Editing an antibody against a bacterial guanylate kinase

An arginine in a surface loop stands out at this site on guanylate kinase from Poribacteria bacterium, flanked by aromatic residues and close to a helix bearing acidic side chains. The binder is an antibody Fv, numbered sequentially along each chain. All structures and outcomes here come from a structural model and, though plausible, remain untested by experiment.

Target: MLLVVSGPSGAGKTEAVRELCARRTIRRSVSATTRRPRAGEQDGVDYHFLESDEFMRRVDAGEFAEWANYRSHCYGTLRSTVDRAGEQGGDIVLEIDVQGGAQVRARYPEALLVFILPPDMPTLRRRLEFRDTETADVRERRLQAAASEIQRGSMYDYAIVNHEGKLSDTVDMIEAVIEADRRRLSTRRAISLSGHHAGYIPSDTQEHTG

Starting antibody: VH: EVQLEQSGAELMKPGASVKISCKATGYKLKYYFIEWIKQRPGHSLEWIGEIFQAKDKEYYNEKVKGKVTFTADASSNTAYMQLSSLTSEDSAVYYCARGDQTPDYWGQGTTLTVSS VL: DIELTQSPATLSVTPGDSVSLSCRASQSVDEELHWYQQKSHESPRLLIKYAHTLESGIPSRFSGSGSGTDFTLSINSVETEDFGVYFCQQTGDDTDTFGGGTKLDIK

Computed backbone of the complex, before any changes:
Amino acid sequence: MLLVVSGPSGAGKTEAVRELCARRTIRRSVSATTRRPRAGEQDGVDYHFLESDEFMRRVDAGEFAEWANYRSHCYGTLRSTVDRAGEQGGDIVLEIDVQGGAQVRARYPEALLVFILPPDMPTLRRRLEFRDTETADVRERRLQAAASEIQRGSMYDYAIVNHEGKLSDTVDMIEAVIEADRRRLSTRRAISLSGHHAGYIPSDTQEHTG
Amino acid sequence: EVQLEQSGAELMKPGASVKISCKATGYKLKYYFIEWIKQRPGHSLEWIGEIFQAKDKEYYNEKVKGKVTFTADASSNTAYMQLSSLTSEDSAVYYCARGDQTPDYWGQGTTLTVSS
Amino acid sequence: DIELTQSPATLSVTPGDSVSLSCRASQSVDEELHWYQQKSHESPRLLIKYAHTLESGIPSRFSGSGSGTDFTLSINSVETEDFGVYFCQQTGDDTDTFGGGTKLDIK
């Protein structure tokens, strides 16, 4: 199963994904980036750190499941990372923005897209204010960007509110959504009924697909 | 070798528009951001913005919003910056640079003079 | 916008001296601070990226230090070719900004 978790900065998505991975056997994707490693970051652990021309060569070669840019940096999820997890019968979670979520939707229609919301905008503002190293002007621009991202998250399959002090409940909801989605029969796993009676195709095998 | 060659000096009247070119050689322009930077005489460097052609993404300093438009042409490996409604405040040297997290290779600069 | 304050504005030295140039950010930029040299009638040249990393082809007498809000460019044994203006730049925010510059003059 491919899980996508998105949400505005300050919504608690990183904490929710970390807790989810601690409860379950779900691989957390290691993203590729053209950003340089910060102190304490390790290649292959925190990110796959790529040079810009290598990153773009891989974009041209179709090697990314999703990619996006932020200013002079690029970020992406390699298809090999997603495909390897699926081949091993495992689950993988991508913590990415809504631009990446849209690409995964198009590329992997079976992906489960979950959006983490703050309880309200005042709570989001308070969580952003804990970053005292930023000016009020920068903080306000981040709040406006978060509001815009929330609006764009409407294309996701589910939205889950991360209430203050309720991270465990939020992760419980993510797990419930995962279990519900595995039982979903329509639209993503439509079975071709080409004259072969139940010819006994298990519900999740290649019907009309190779 | 990476090189950025800019178009020549421009002398313009207030209210006009001008388009400055920046031709890249030694690398594929679409693989990197192109940064644009302004320097007025006796002033520091000012970041104008950047364009990333691979995503059709343009980022502008809020202070120049509506004044500046970035474009790029991958077939000629050339980026462009257009300034509109010129005033004397637009008189400066304008640089393009290759953005690899930060401007690493710079063009020679294009001097723009706006006078009546 | 993140304001970068460079000091001193001008520094007069004799070739062979060692110098330190300061850049202070109005908020933390982690290590996303870069240093440029601009000689008279030339375009800027990248010297140091990410506070510490010497750009290829830059002499080893240049070095950078700092993190967060306080950064230093050091030149060990200044040479005559080093005179010019030095700028710091931050990329830790949506809008890049440059410092006002430090002019390194011959004494």

The arginine is target R71, initially paired with heavy E50 and light D96. Each variant is compared with the parent sequence, the best design up to that point.

Variant 1. Heavy Y31P replaces a CDR-H1 tyrosine that lies against target D53, M56 and D60 and hydrogen-bonds to D60. Predicted affinity decreases sharply, and the model cannot place the antibody reliably. Proline lacks both the broad ring and the hydroxyl, and may also distort the loop.

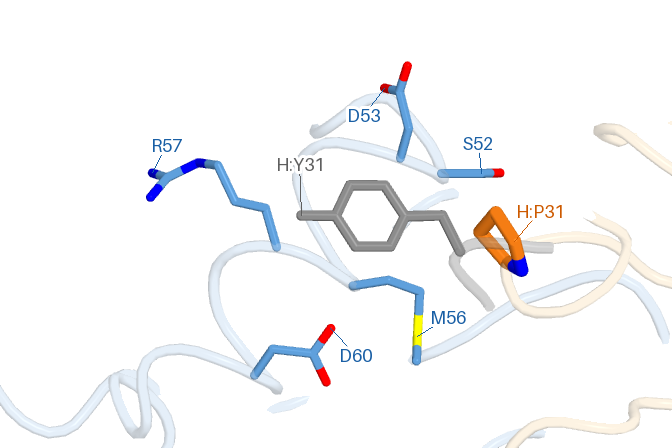
Heavy Y31P near target D53, M56 and D60, with the old side chain gray, the new one orange and target residues blue. Only one of the repeated predictions is pictured each time, with dashes for its possible hydrogen bonds; the text follows the consensus of the predictions, so the two can differ.

Variant 2. Heavy Y31L + F33P changes the same tyrosine and a phenylalanine resting on target N69, R71 and S72. The pair is computed to be highly unfavorable, leaving no trustworthy binding geometry. Losing aromatic surface against both helix and loop is a likely cause, though the edits cannot be judged separately.

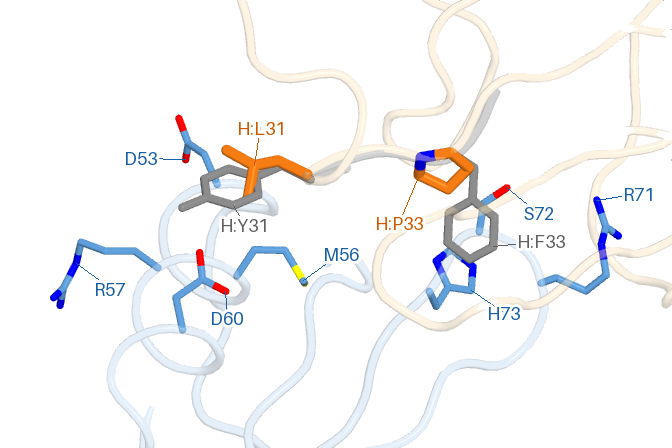
Heavy Y31L + F33P laid onto the earlier design's pose, near target M56, D60, R71 and S72.

Variant 3. Heavy I34T + light D96E alters an isoleucine with no stable target contact and a CDR-L3 aspartate salt-bridged to target R71. Predicted affinity increases, and both edits enter the parent sequence. Heavy T34 also makes no stable contact, while light E96 merely grazes target S72. These contacts do not explain the gain, and neither edit can claim it alone.

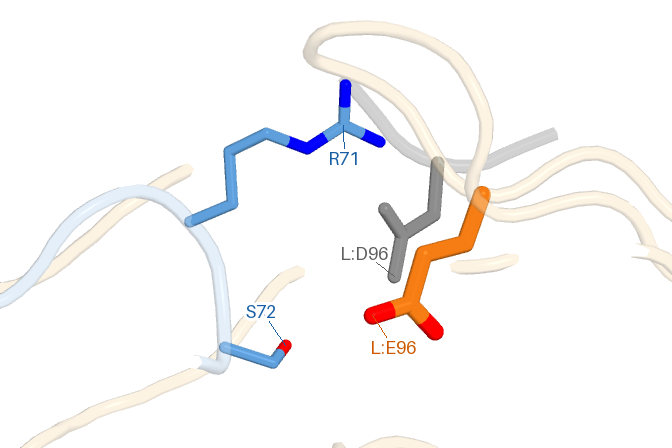
Light D96E beside target R71 and S72.

Variant 4. Heavy K55F + light G92F replaces a CDR-H2 lysine that leans on target W67 and hydrogen-bonds to its backbone, along with a glycine that brushes target R71. The combination is predicted to diminish binding greatly, and the complex becomes uncertain. Phenylalanine cannot supply the lysine's hydrogen bond, and either new ring might crowd the interface.

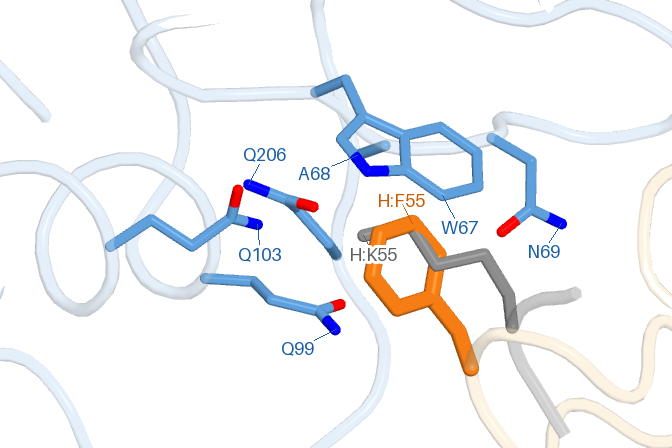
Heavy K55F near target W67, A68, N69 and Q99.

Variant 5. Heavy Y31K removes the tyrosine, which now contacts target M56, R57 and D60 and keeps its hydrogen bond to D60. Predicted affinity falls steeply, with no dependable placement of the antibody. Although lysine could pair with an aspartate, charge apparently cannot replace the ring's fit against the helix.

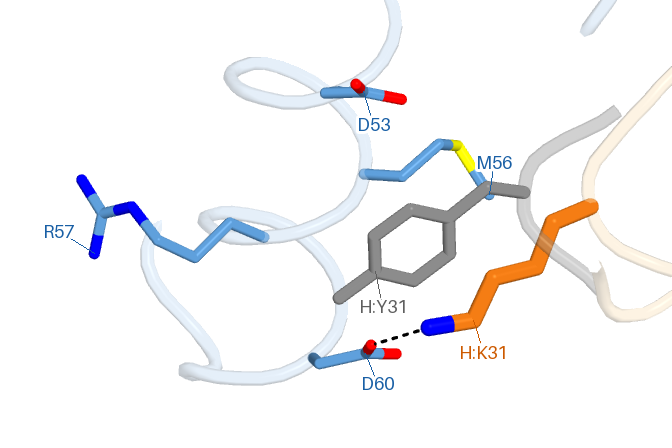
Heavy Y31K beside target D53, M56, R57 and D60.

Variant 6. Heavy Y31R + Y59N exchanges that helix-facing tyrosine and a CDR-H2 tyrosine hydrogen-bonded to target N69. This is computed to be strongly unfavorable, and no clear docking arrangement emerges. Losing heavy Y31 may be enough to account for it, so the effect of heavy Y59N stays unknown.

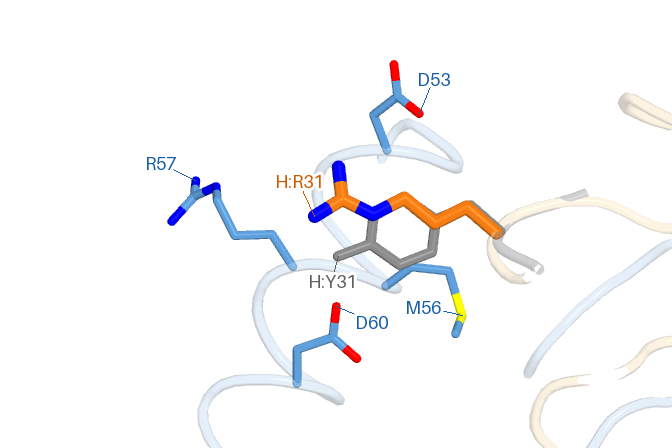
Heavy Y31R beside target D53, M56, R57 and D60.

Variant 7. Heavy A54F enlarges a CDR-H2 alanine that sits against target W67. Predicted affinity decreases. The ring reaches target M56, V59, D60 and W67, and heavy Q101 gains contact with target R35. However, heavy F33 leaves target N69, light T53 loses its hydrogen bond to target R36, and light K49 approaches that like-charged arginine. The added bulk probably shifts the whole antibody.

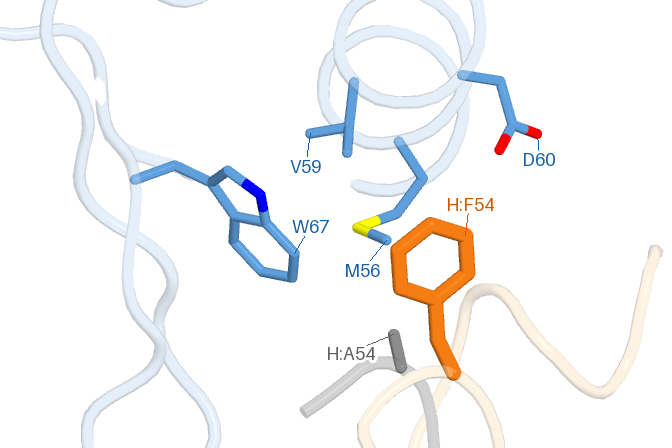
Heavy A54F among target M56, V59, D60 and W67.

Variant 8. Heavy Q101N shortens a CDR-H3 glutamine that hydrogen-bonds to the backbone of target T34 and rests on target H73. The edit is predicted to boost binding and is carried forward. Asparagine keeps those contacts and adds a hydrogen bond to H73, suggesting that the shorter side chain positions its amide better.

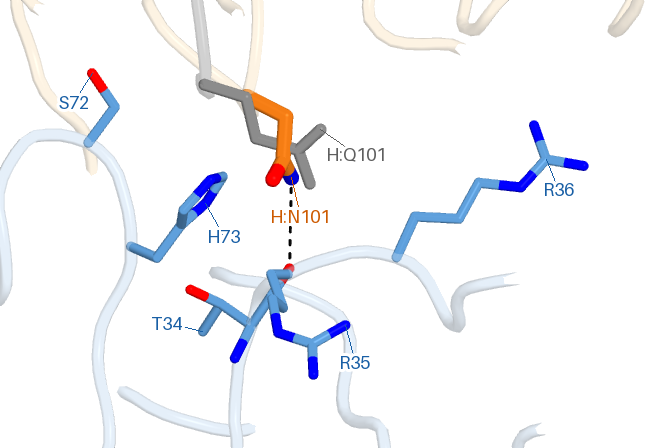
Heavy Q101N near target T34, R36 and H73.

Variant 9. Heavy D100L + N101T replaces that asparagine and its neighbor, an aspartate that hydrogen-bonds to target S52 but lies near the like-charged target E51. The result is computed to be unfavorable. Leucine touches target T34, S52 and M56, and threonine stays against target H73, but neither keeps its predecessor's hydrogen bonds. CDR-H1 also rearranges, with heavy K28 taking over the salt bridge to target D60 from heavy K30. The lost polar contacts may outweigh the relief of repulsion.

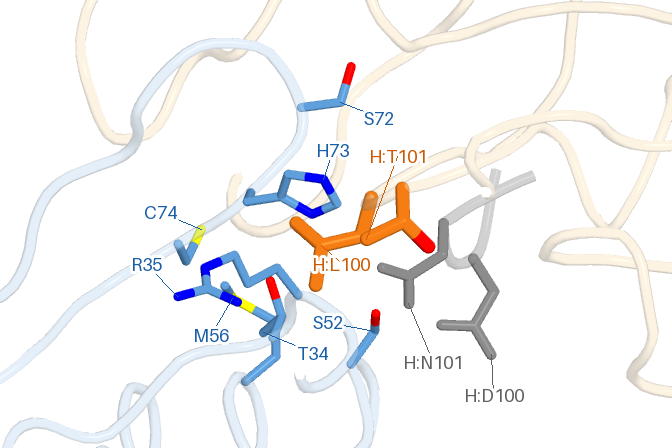
Heavy D100L + N101T near target T34, S52, M56 and H73.

Variant 10. Heavy K55W replaces the lysine lying along target W67 and A68 and bonded to the W67 backbone. Predicted affinity decreases markedly. Tryptophan spreads over target W67, A68, N69 and Q99 and hydrogen-bonds to N69, yet the backbone bond disappears. As in variant 4, a slender donor seems to suit this spot better than a ring.

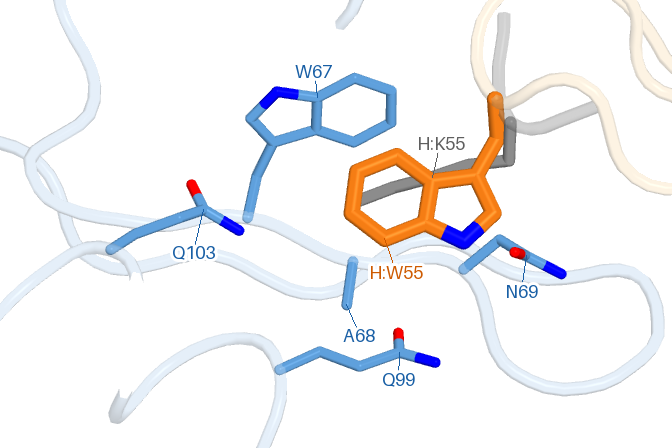
Heavy K55W beside target W67, A68, N69 and Q99.

Variant 11. Heavy E58T changes a CDR-H2 glutamate with no persistent target contact. Predicted affinity is essentially unchanged, and the parent sequence stands. Threonine makes no lasting contact either, which likely explains the indifference.

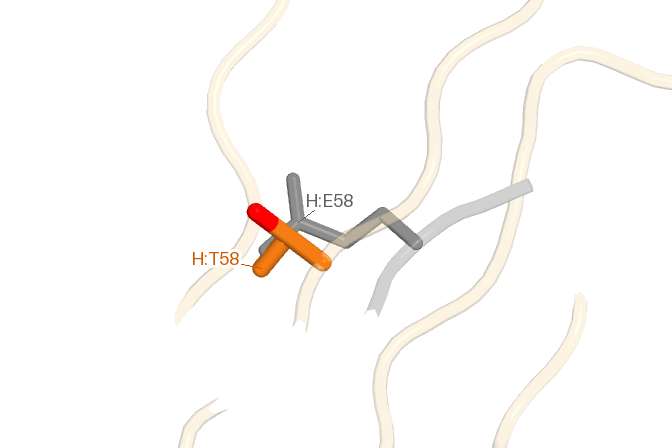
Heavy E58T, with no target residue close enough to draw.

Variant 12. Heavy Y31F + Y59W alters the tyrosines that hydrogen-bond to target D60 and N69, respectively; the first also covers target D53, M56 and R57. The pair is predicted to diminish binding severely, and the model settles on no convincing complex. Phenylalanine keeps the ring, hinting that the hydroxyl matters, but the bulky tryptophan could also be responsible.

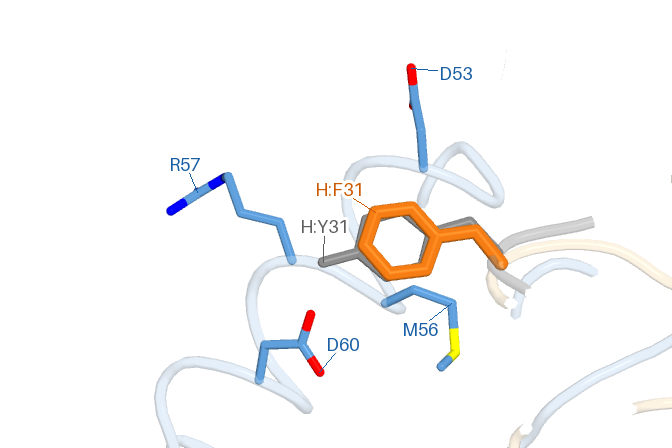
Heavy Y31F beside target D53, M56, R57 and D60.

Variant 13. Heavy K57S trims a CDR-H2 lysine that only skims target N69 and Q99. The edit is computed to be favorable and joins the parent sequence. Serine hydrogen-bonds to N69, while heavy Y59 gives up that role and light D94 loses a salt bridge to target R71. Heavy F33 gains contact with target H73, heavy K55 with N69, and heavy E50 bonds to the target S72 backbone. The small side chain plausibly lets the heavy chain settle closer.

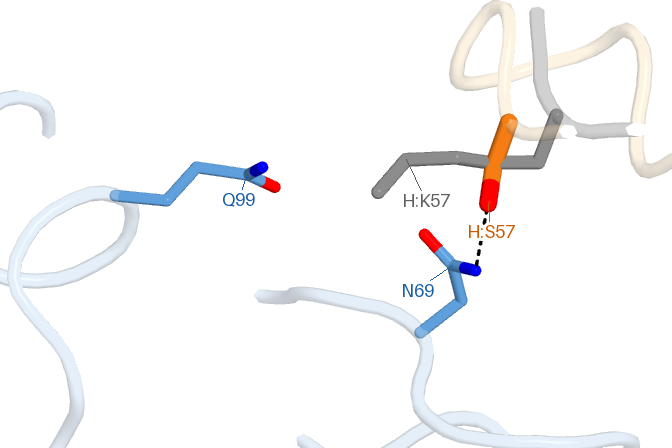
Heavy K57S near target N69 and Q99.

Variant 14. Heavy A54L + light D93G changes an alanine now in faint contact with target M56 and W67, and an aspartate at the fringe of target R71. Predicted affinity decreases. Leucine presses on W67 and glycine stays marginal, while heavy K30 loses its salt bridge to target D60 and heavy Y31 slips off target D53 and R57. Bulk may again displace the antibody, although the glycine could contribute.

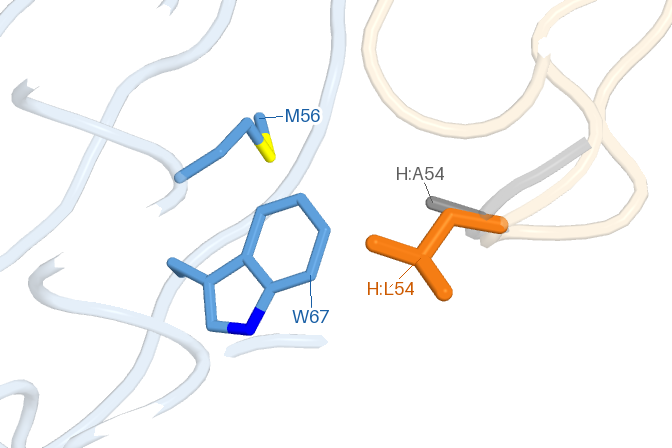
Heavy A54L beside target M56 and W67.

The best design overall is variant 13, carrying heavy I34T + K57S + Q101N and light D96E. Its predicted affinity is far above the starting antibody's, and its interface is modelled with confidence.

Final antibody: VH: EVQLEQSGAELMKPGASVKISCKATGYKLKYYFTEWIKQRPGHSLEWIGEIFQAKDSEYYNEKVKGKVTFTADASSNTAYMQLSSLTSEDSAVYYCARGDNTPDYWGQGTTLTVSS VL: DIELTQSPATLSVTPGDSVSLSCRASQSVDEELHWYQQKSHESPRLLIKYAHTLESGIPSRFSGSGSGTDFTLSINSVETEDFGVYFCQQTGDDTETFGGGTKLDIK

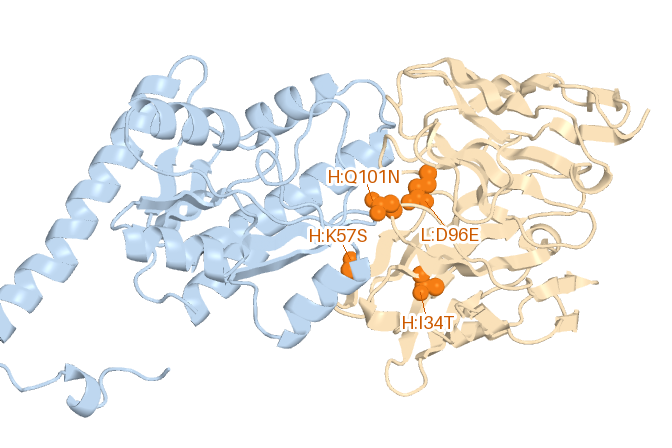
The final complex, with the target pale blue, the antibody pale orange and side chains that differ from the start as orange spheres.

For this target, the predictions favor tyrosine at heavy 31 against the helix around target M56 and D60, lysine at heavy 55 reaching the target W67 backbone, and compact polar residues elsewhere: serine at heavy 57 for target N69 and asparagine at heavy 101 for target T34 and H73. In the final model, heavy E50 and light E96 both salt-bridge to target R71 and hydrogen-bond to target S72, while heavy F33 and F52 provide aromatic contact around target N69, though these roles are not tested singly. The predictions argue against replacing heavy Y31, adding bulk at heavy 54, putting a ring at heavy 55, or trading the CDR-H3 hydrogen bonds for nonpolar contact.